# A nanobody against a Pseudomonadota cupin

A tyrosine stands on a strand of this target, a cupin from Pseudomonadota, and forms an aromatic patch with a phenylalanine from a nearby loop. The binder is a nanobody whose binding loops, CDR1, CDR2 and CDR3, gather around that patch. The structures and binding effects described here are presumably sensible estimates, but all are computed and none is measured.

Target sequence: MAQPKARPVDALLRRSDIDGLEPVRHVHQHNANAIRLTRSLSNLTGLETLGVHLVTLTQGHFSTEYHRHHEDEEFIYILSGCGLARIGEHQHDVAPGDFMGFNTRSEAHSLYNPNPEDLIYLMGGTRCAIDICDYPDLDLRQFRVHGDRTAVQRKYLTGANPLTDRADPIPEFEQKPNE

Starting nanobody: EVQLQASGGGLVQAGGSLRLSCAASGRIPWSSLMAWFRQAPGKEREFVTAIFWGFGVTSYTDSVKGRFTISRDNAKNTVYLEMNSLKPEDTAVYYCATGRLSDSPDPSNPDNYDYWGQGTQVTVSS

Predicted structure:
């Protein structure tokens, strides 16, 4: 399958241009309370391997269902408002200027706005052709293959490790004691 | 399936205090919403307060703010309602309930709760 070629686009989006965009309302397919108002910056500037979005969460909404990726990396940078981040077994208050980065071994995560002020953040991540996204609270594994998404409950998978909040340990690195 | 057991009700004089407990039959999932509702004779069930189990975020109906406090004990899978400065209008059967926050943003809507306790009577004498 041929990849789409980048079209000539301006590399610069001015704040006034961004402010003039109508946000797209997305409801997460696995969490009816995960509702994002999204402005895609990456699509307008022709980025192919990175997705970058300006996101608004209104009061009472999650960014996503609690999840982790096996291949895609993600980041979130808080621009305004305050919220609560769940990262593995811990919660964190987040505020403007805070940054969260999630690599392929990072704990599952989600962001929640309990406050009446909007929570506004820049988020981005890789757009791997193939990715696996685990939803530990739902015991659900989702496969994305060239844009197609399918999901299956863990109980119907054979030979797989249990779905967890984190990647498995890498034991071979534990065999070299410090001197 | 979760079973909820509410307890701690009783008769108190106006201005008094009570502490209600709601014990769950098993581990409460992190993304659970736990709530107290109440129903006075001849009235519809009304929202009192809720707590998001994982984050501990609370909400209260206006008439109880400053007087009631919801809290949780993760180890005991139990939610508490501390009721202070009780008034005769607080007289009702108090029900605890649980549902998933991911299914609804409105903690005050009773239709968003999947499991309900039996209730415990609170009576406040004038």
């Amino acid at each position: 399958m041929a990849q789409p070629k980048a079209r000539p686009v301006d590399a610069l989006l001015r704040r006034s241009d961004i402010d003039g965009l109508e946000p797209v309302r997305h409801v997460h397919q696995h969490n009816a309370n995960a509702i994002r108002l999204t402005r895609s910056l990456s699509n307008l500037t022709g980025l192919e391997t990175l997705g970058v979005h300006l996101v608004t969460l209104t009061q009472g909404h999650f960014s996503t269902e609690y999840h982790r990726h096996h291949e895609d990396e993600e980041f979130i940078y808080i621009l305004s408002g305050c919220g609560l981040a769940r990262i593995g077994e811990h919660q964190h208050d987040v505020a403007p200027g805070d940054f969260m980065g999630f690599n392929t071994r990072s704990e599952a995560h989600s962001l929640y706005n309990p406050n009446p002020e909007d929570l506004i953040y820049l988020m981005g991540g890789t757009r791997c052709a193939i990715d696996i996204c685990d939803y530990p609270d739902l015991d659900l594994r989702q496969f994305r293959v060239h844009g197609d998404r399918t999901a299956v409950q863990r109980k119907y998978l054979t030979g797989a490790n249990p779905l967890t909040d984190r990647a498995d340990p890498i034991p071979e690195f534990e065999q070299k004691p410090n001197e | 399936e979760v079973q909820l057991q509410a307890s701690g009700g009783g008769l108190v004089q106006a201005g008094g205090s009570l502490r209600l407990s709601c014990a769950a039959s098993g581990r409460i999932p992190w993304s659970s919403l736990m709530a107290w509702f109440r129903q006075a004779p001849g009235k519809e069930r009304e929202f009192v307060t809720a707590i998001f189990w994982g984050f501990g975020v609370t909400s209260y109906t206006d008439s109880v703010k400053g007087r009631f406090t919801i809290s949780r004990d993760n180890a005991k899978n139990t939610v508490y309602l501390e009721m202070n400065s009780l008034k005769p209008e607080d007289t009702a059967v108090y029900y605890c309930a649980t549902g998933r926050l991911s299914d609804s943003p409105d903690p005050s809507n009773p239709d968003n709760y999947d499991y309900w306790g039996q209730g415990t009577q609170v009576t406040v004498s004038s």

Numbering is sequential along each chain, with no antibody scheme. At the start, the binder's F52 and L101 rest on the patch, target F62 and Y112, while its F55 lies across the adjoining strands. Every replacement is in the binder, and each step is compared with the parent sequence, meaning the best design so far.

## Around the aromatic patch

Does S31->T undermine what the parent sequence already does well? Yes, it is predicted to. In CDR1, S31 only grazes target D137, and the threonine variant has no reliable modelled position. So faint a contact does not explain the loss, though threonine's branch next to the backbone may strain the loop.

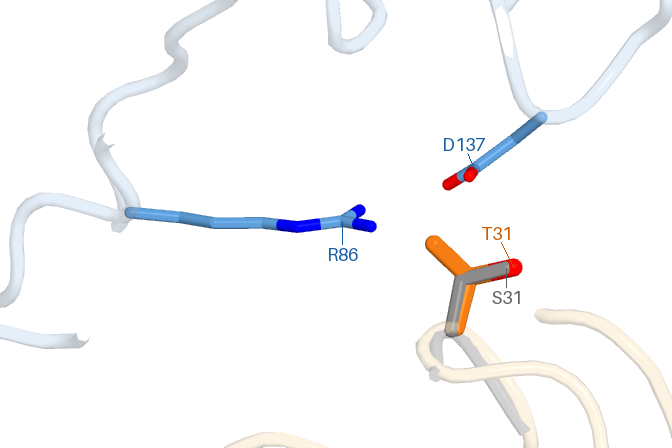
S31->T overlaid on the parent's pose near target R86 and D137, with the old side chain gray, the new one orange and target residues blue. Each close-up shows one of several predicted models, with close polar atoms joined by dashes; the text counts only contacts that most of the models share.

Is F55->H with S104->R likely to harm binding? Yes, it is likely harmful, and the model cannot place the variant with confidence. In the parent, F55 of CDR2 covers target L84, A85, R86, Q91 and Y112 and hydrogen-bonds to Q91 through its backbone. S104 of CDR3 just brushes target N33. Histidine's smaller, more polar ring may cover the strands poorly, but the arginine could also be responsible.

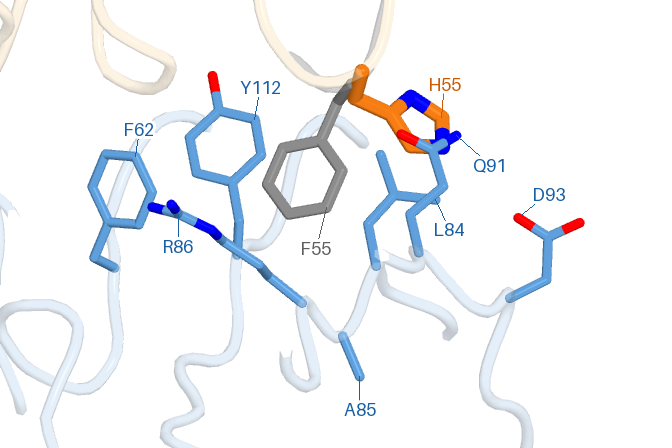
F55->H overlaid on the parent's pose among target F62, L84, R86, Q91 and Y112.

Does G54->A with L101->N weaken or strengthen binding? It weakens predicted binding and leaves the pose uncertain. G54 of CDR2 sits at the fringe of target Q91, while L101 of CDR3 presses on target F62 and Y112. A polar amide may be a poor substitute for leucine against those rings, or the CDR2 turn may need glycine's flexibility.

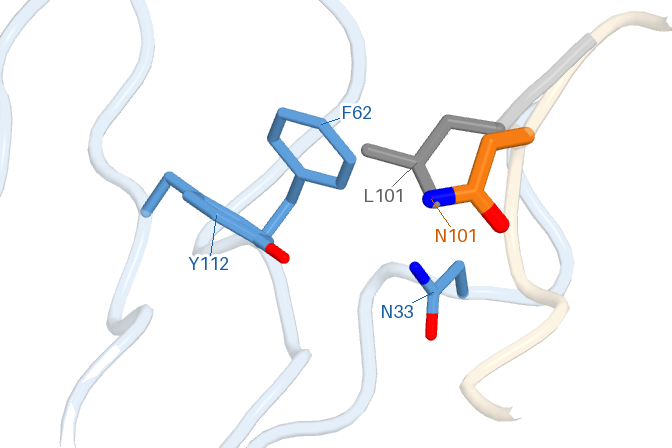
L101->N overlaid on the parent's pose beside target N33, F62 and Y112.

True or false: the F52->L, P105->Y variant would outperform the parent sequence. True, by a wide predicted margin, and it becomes the parent sequence. In CDR2, L52 keeps the contact with target Y112 but gives up F62. In CDR3, Y105 packs against target G60, which proline only skimmed.

The binder's S31 and F55 now reach target F62, and its R27 forms a salt bridge with target D137. Meanwhile, L101 leaves F62, F55 loses its hydrogen bond to Q91, and S102 loses a backbone-to-backbone bond with target N33. The smaller leucine may let the loops settle differently, though neither replacement is tested alone.

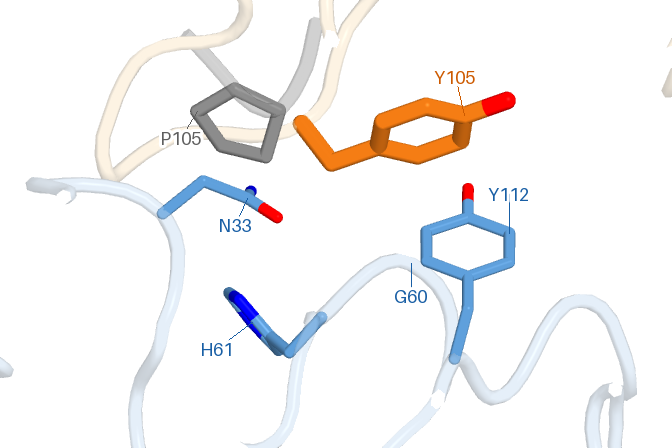
P105->Y beside target N33, G60, H61 and Y112.

## The flanking loops and the strand surface

Does R27->Y with D103->N undermine the parent's hold on the target? Yes, severely in the prediction. R27 of CDR1 pairs with target D137, despite lying near the positive target R86, and tyrosine keeps only a glancing touch. In CDR3, N103 skims target A32, I35 and H61 much as aspartate does. The binder's F55 regains its bond to target Q91, but S102 loses its remaining hydrogen bond to N33. The missing salt bridge is a plausible cause, although the asparagine may contribute.

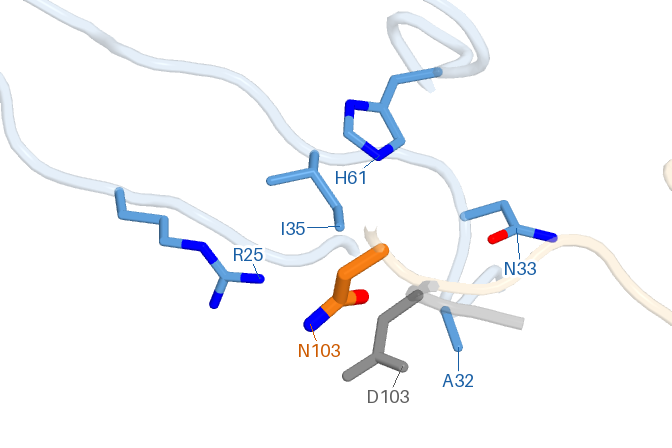
D103->N near target A32, N33, I35 and H61.

Is F55->L with D103->L likely to be harmful? Yes, a large loss is expected, with no dependable pose. F55 now spans target F62 as well as the strands, and leucine lacks its broad, flat face. The other leucine puts a bulkier group where D103 lightly meets the target's A32, N33, I35 and H61. Either could account for the result.

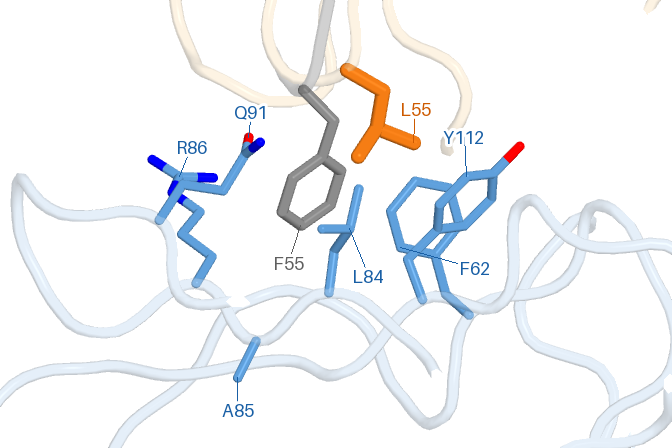
F55->L against target F62, L84, A85, R86, Q91 and Y112.

Does W30->Q with D103->R weaken or strengthen binding? It sharply weakens predicted binding. In CDR1, W30 lies against target R86. Glutamine instead packs on target F62, E65 and Y66 and hydrogen-bonds to T64, S110 and D137, while the binder's R27 gains contacts with target P136 and D165.

However, R103 comes close to target R25, a like charge. The binder also loses R100's salt bridge to target E65, V57's contact with P114 and F55's with Q91. The binder appears to shift, and the new contacts seem not to repay those it gives up.

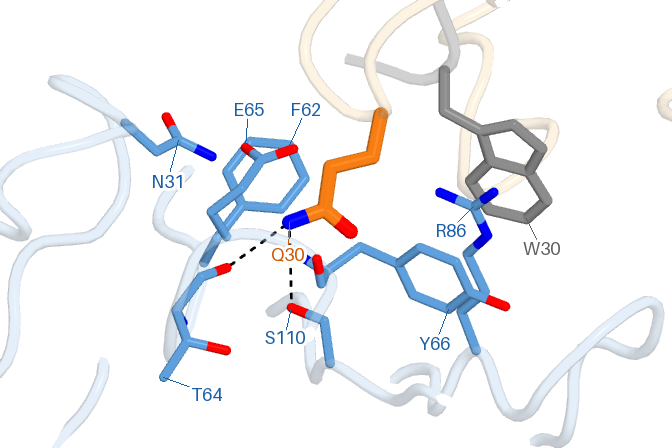
W30->Q among target F62, T64, E65, Y66, R86 and S110.

True or false: the F55->K, Y105->I variant would outperform the parent sequence. False, it is predicted to fall far short, and its placement is unclear. Lysine brings a positive charge to the surface F55 covers, near target R86, while isoleucine removes the ring resting on target G60. The charge looks especially unsuitable, though the two effects cannot be separated.

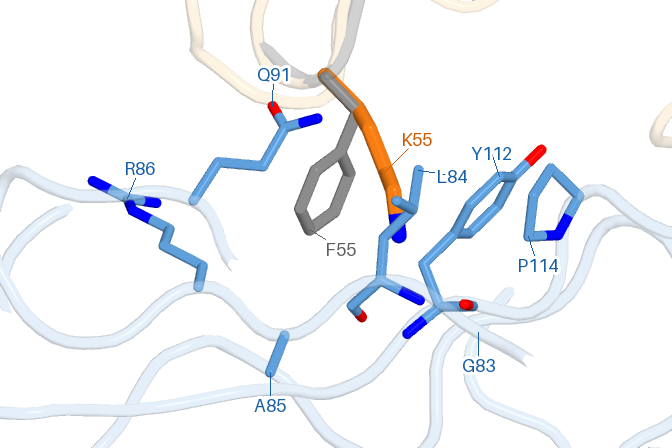
F55->K overlaid on the parent's pose near target L84, R86, Q91 and Y112.

Does D103->L alone undermine the parent sequence? Yes, predicted binding drops steeply and no convincing pose emerges. Aspartate makes only light contact with target A32, N33, I35 and H61, so the likelier problem is that leucine does not fit there. This replacement could by itself explain the earlier loss with F55->L.

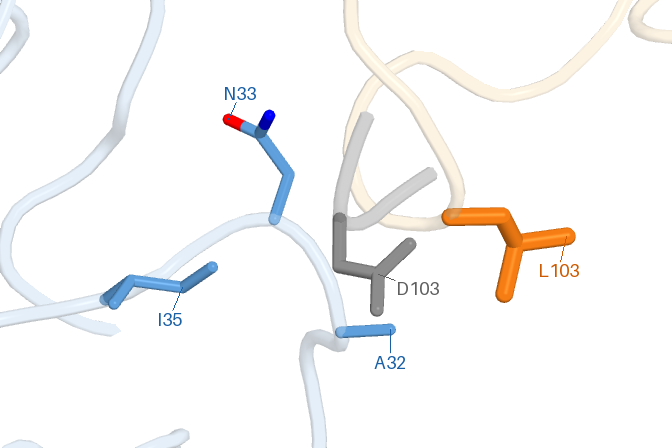
D103->L overlaid on the parent's pose near target A32, N33 and I35.

## The rim of the site

Is P29->L likely to harm binding? No, it is likely beneficial, and the variant becomes the parent sequence. P29 of CDR1 has no consistent target contact, whereas leucine packs against D137 in a target helix. The binder's R100 also gains a hydrogen bond to the backbone of target H30 and packs on N31. Leucine's longer reach, or the backbone freedom gained by removing proline, may explain the improvement.

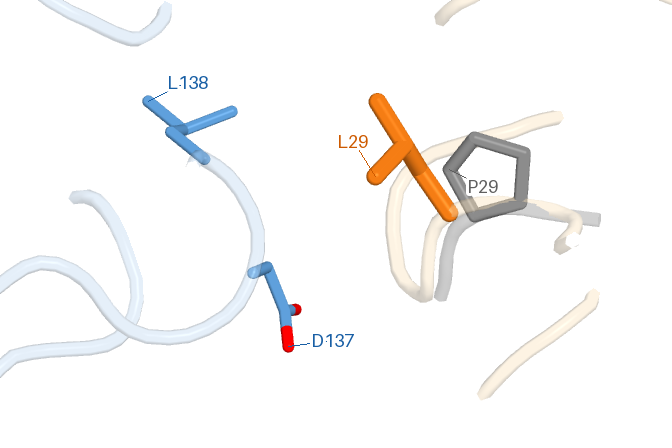
P29->L beside target D137 and L138.

Does D103->A with Y105->P weaken or strengthen binding? It strengthens predicted binding, and both replacements are carried forward. Alanine keeps the same light contacts as aspartate. The restored proline packs on target G60 and H61, where tyrosine lay on Q59 and G60, and the binder's R100 stops packing on target N31. A small, uncharged residue may fit better at 103, and proline may steady CDR3. The earlier large gain evidently need not depend on keeping tyrosine.

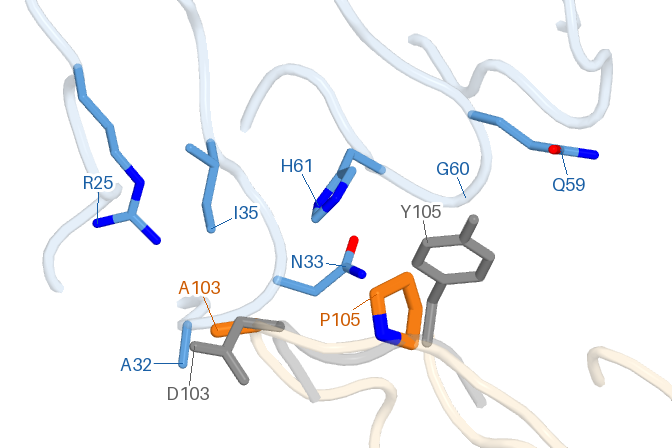
D103->A and Y105->P near target A32, N33, I35, Q59, G60 and H61.

## The center and its neighbors

True or false: the L52->K, F55->Y variant would outperform the parent sequence. False, it is expected to do much worse, with no trustworthy pose. In this parent, L52 and F55 both contact target F62 and Y112. Adding a charge and a hydroxyl there probably buries groups that would rather stay in water.

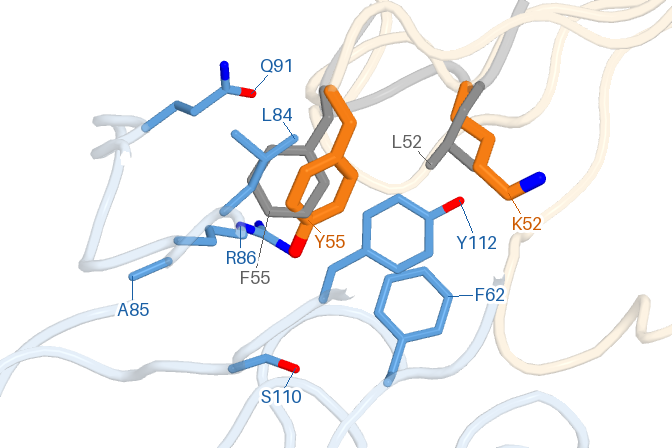
L52->K and F55->Y near target F62, L84, R86, S110 and Y112.

Does S31->T with F55->L undermine the parent's fit? Yes, heavily according to the model, which finds no secure placement. S31 now packs on target F62, so threonine may crowd it, while leucine probably covers less of the strands than F55. Threonine has already fared poorly alone, so the leucine cannot take all the blame.

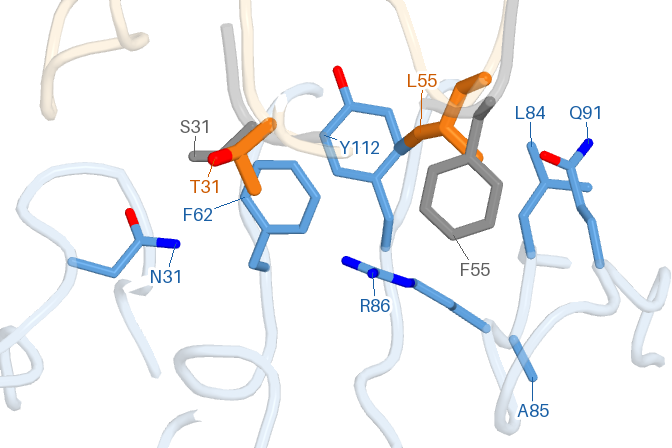
S31->T and F55->L near target N31, F62, L84, R86 and Y112.

Is F55->Y alone likely to be harmful? Yes, it is likely harmful, though less so than when paired with L52->K. Tyrosine keeps most of the packing, loses target A85, and hydrogen-bonds to the backbone of target R86 and S110. Those bonds may not make up for burying the hydroxyl or nudging the ring aside.

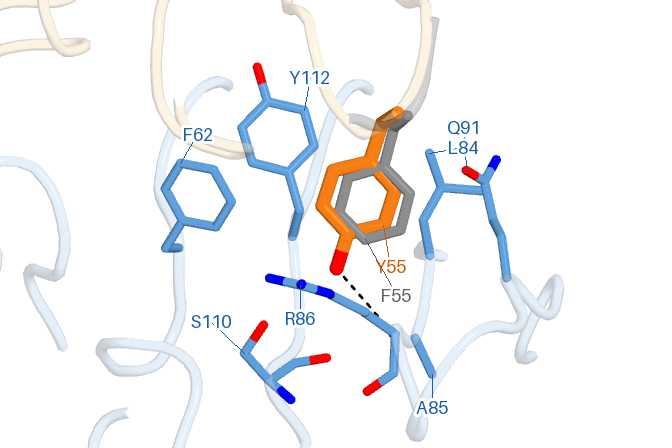
F55->Y against target F62, L84, A85, R86, S110 and Y112.

Does W30->N with L101->M weaken or strengthen binding? It weakens predicted binding. Asparagine trades tryptophan's contact with target R86 for packing and hydrogen bonds with D137. Methionine stays on target F62 and Y112 but lacks leucine's contact with N33.

The binder's G54 and F55 gain backbone hydrogen bonds to target R86 and Q91, and F55 shifts its packing from Q91 to S110. Its R27 and S102 lose hydrogen bonds to target D137 and N33. As with W30->Q, new polar contacts may not compensate for a lost ring, though both variants carry a second replacement.

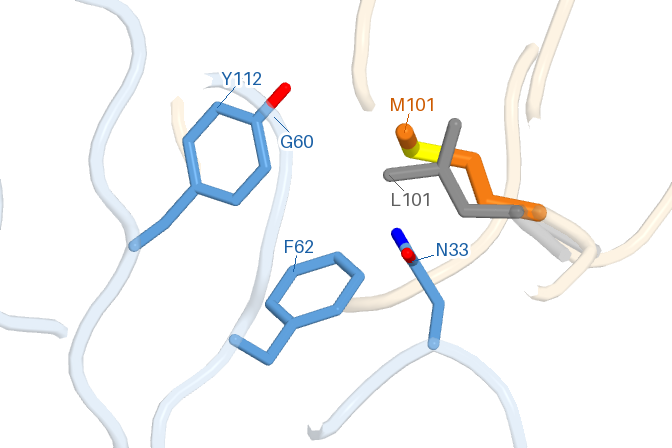
L101->M beside target N33, G60, F62 and Y112.

True or false: the S31->N, A103->G variant would outperform the parent sequence. False, the two are predicted to roughly tie, so the parent stays. Asparagine packs on target F62 as serine does, glycine keeps alanine's light contacts, and the binder's W30 also reaches F62. This fits the idea that 31 tolerates a residue without threonine's early branch and that 103 mainly needs to be small.

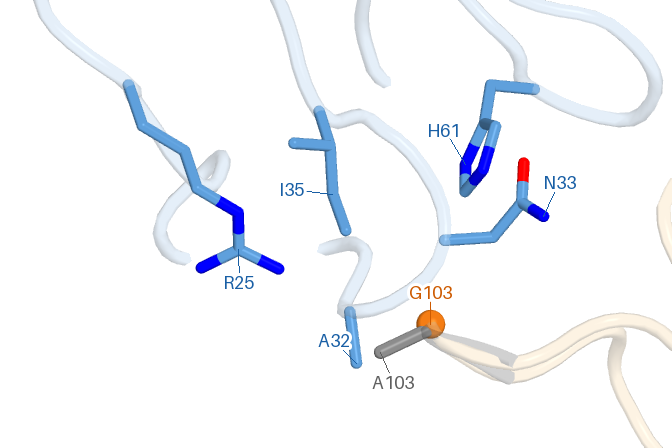
A103->G near target A32, N33, I35 and H61.

## What this target wants

The best design differs from the start by P29->L, F52->L and D103->A. It is predicted to bind far better, with a confidently modelled interface.

Final nanobody: EVQLQASGGGLVQAGGSLRLSCAASGRILWSSLMAWFRQAPGKEREFVTAILWGFGVTSYTDSVKGRFTISRDNAKNTVYLEMNSLKPEDTAVYYCATGRLSASPDPSNPDNYDYWGQGTQVTVSS

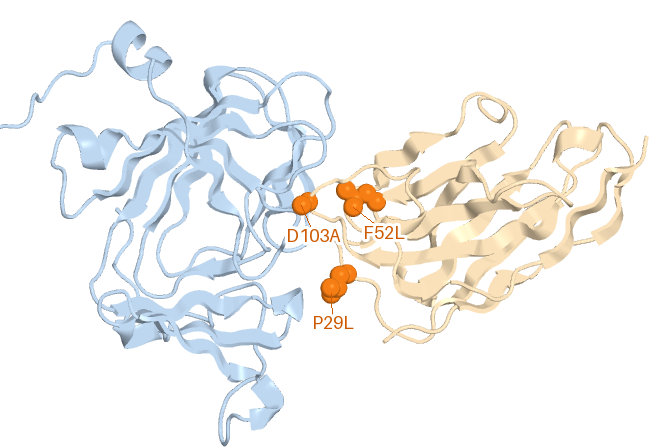
The final complex, with the target pale blue, the binder pale orange and side chains that differ from the start as orange spheres.

The predictions favor a nonpolar center, with the binder's L52, F55 and L101 on target F62 and Y112. Phenylalanine at 55 also covers the strands from target L84 to R86 and at Q91. Every variant that replaces it does worse, although only tyrosine is tested alone.

Around that center, they favor binder arginines at 27 and 100 to pair with target D137 and E65, leucine at 29 against D137, and tryptophan at 30 against R86. Serine suits 31, with asparagine apparently tolerated. The binder's V57 rests on target P114, S102 hydrogen-bonds to N33, and P105 packs on G60 and H61. Position 103 appears to want alanine or glycine.

The predictions argue against bulk at 103, threonine at 31, and charged or polar groups at 52, 55 and 101. They also discourage trading established packing for extra hydrogen bonds.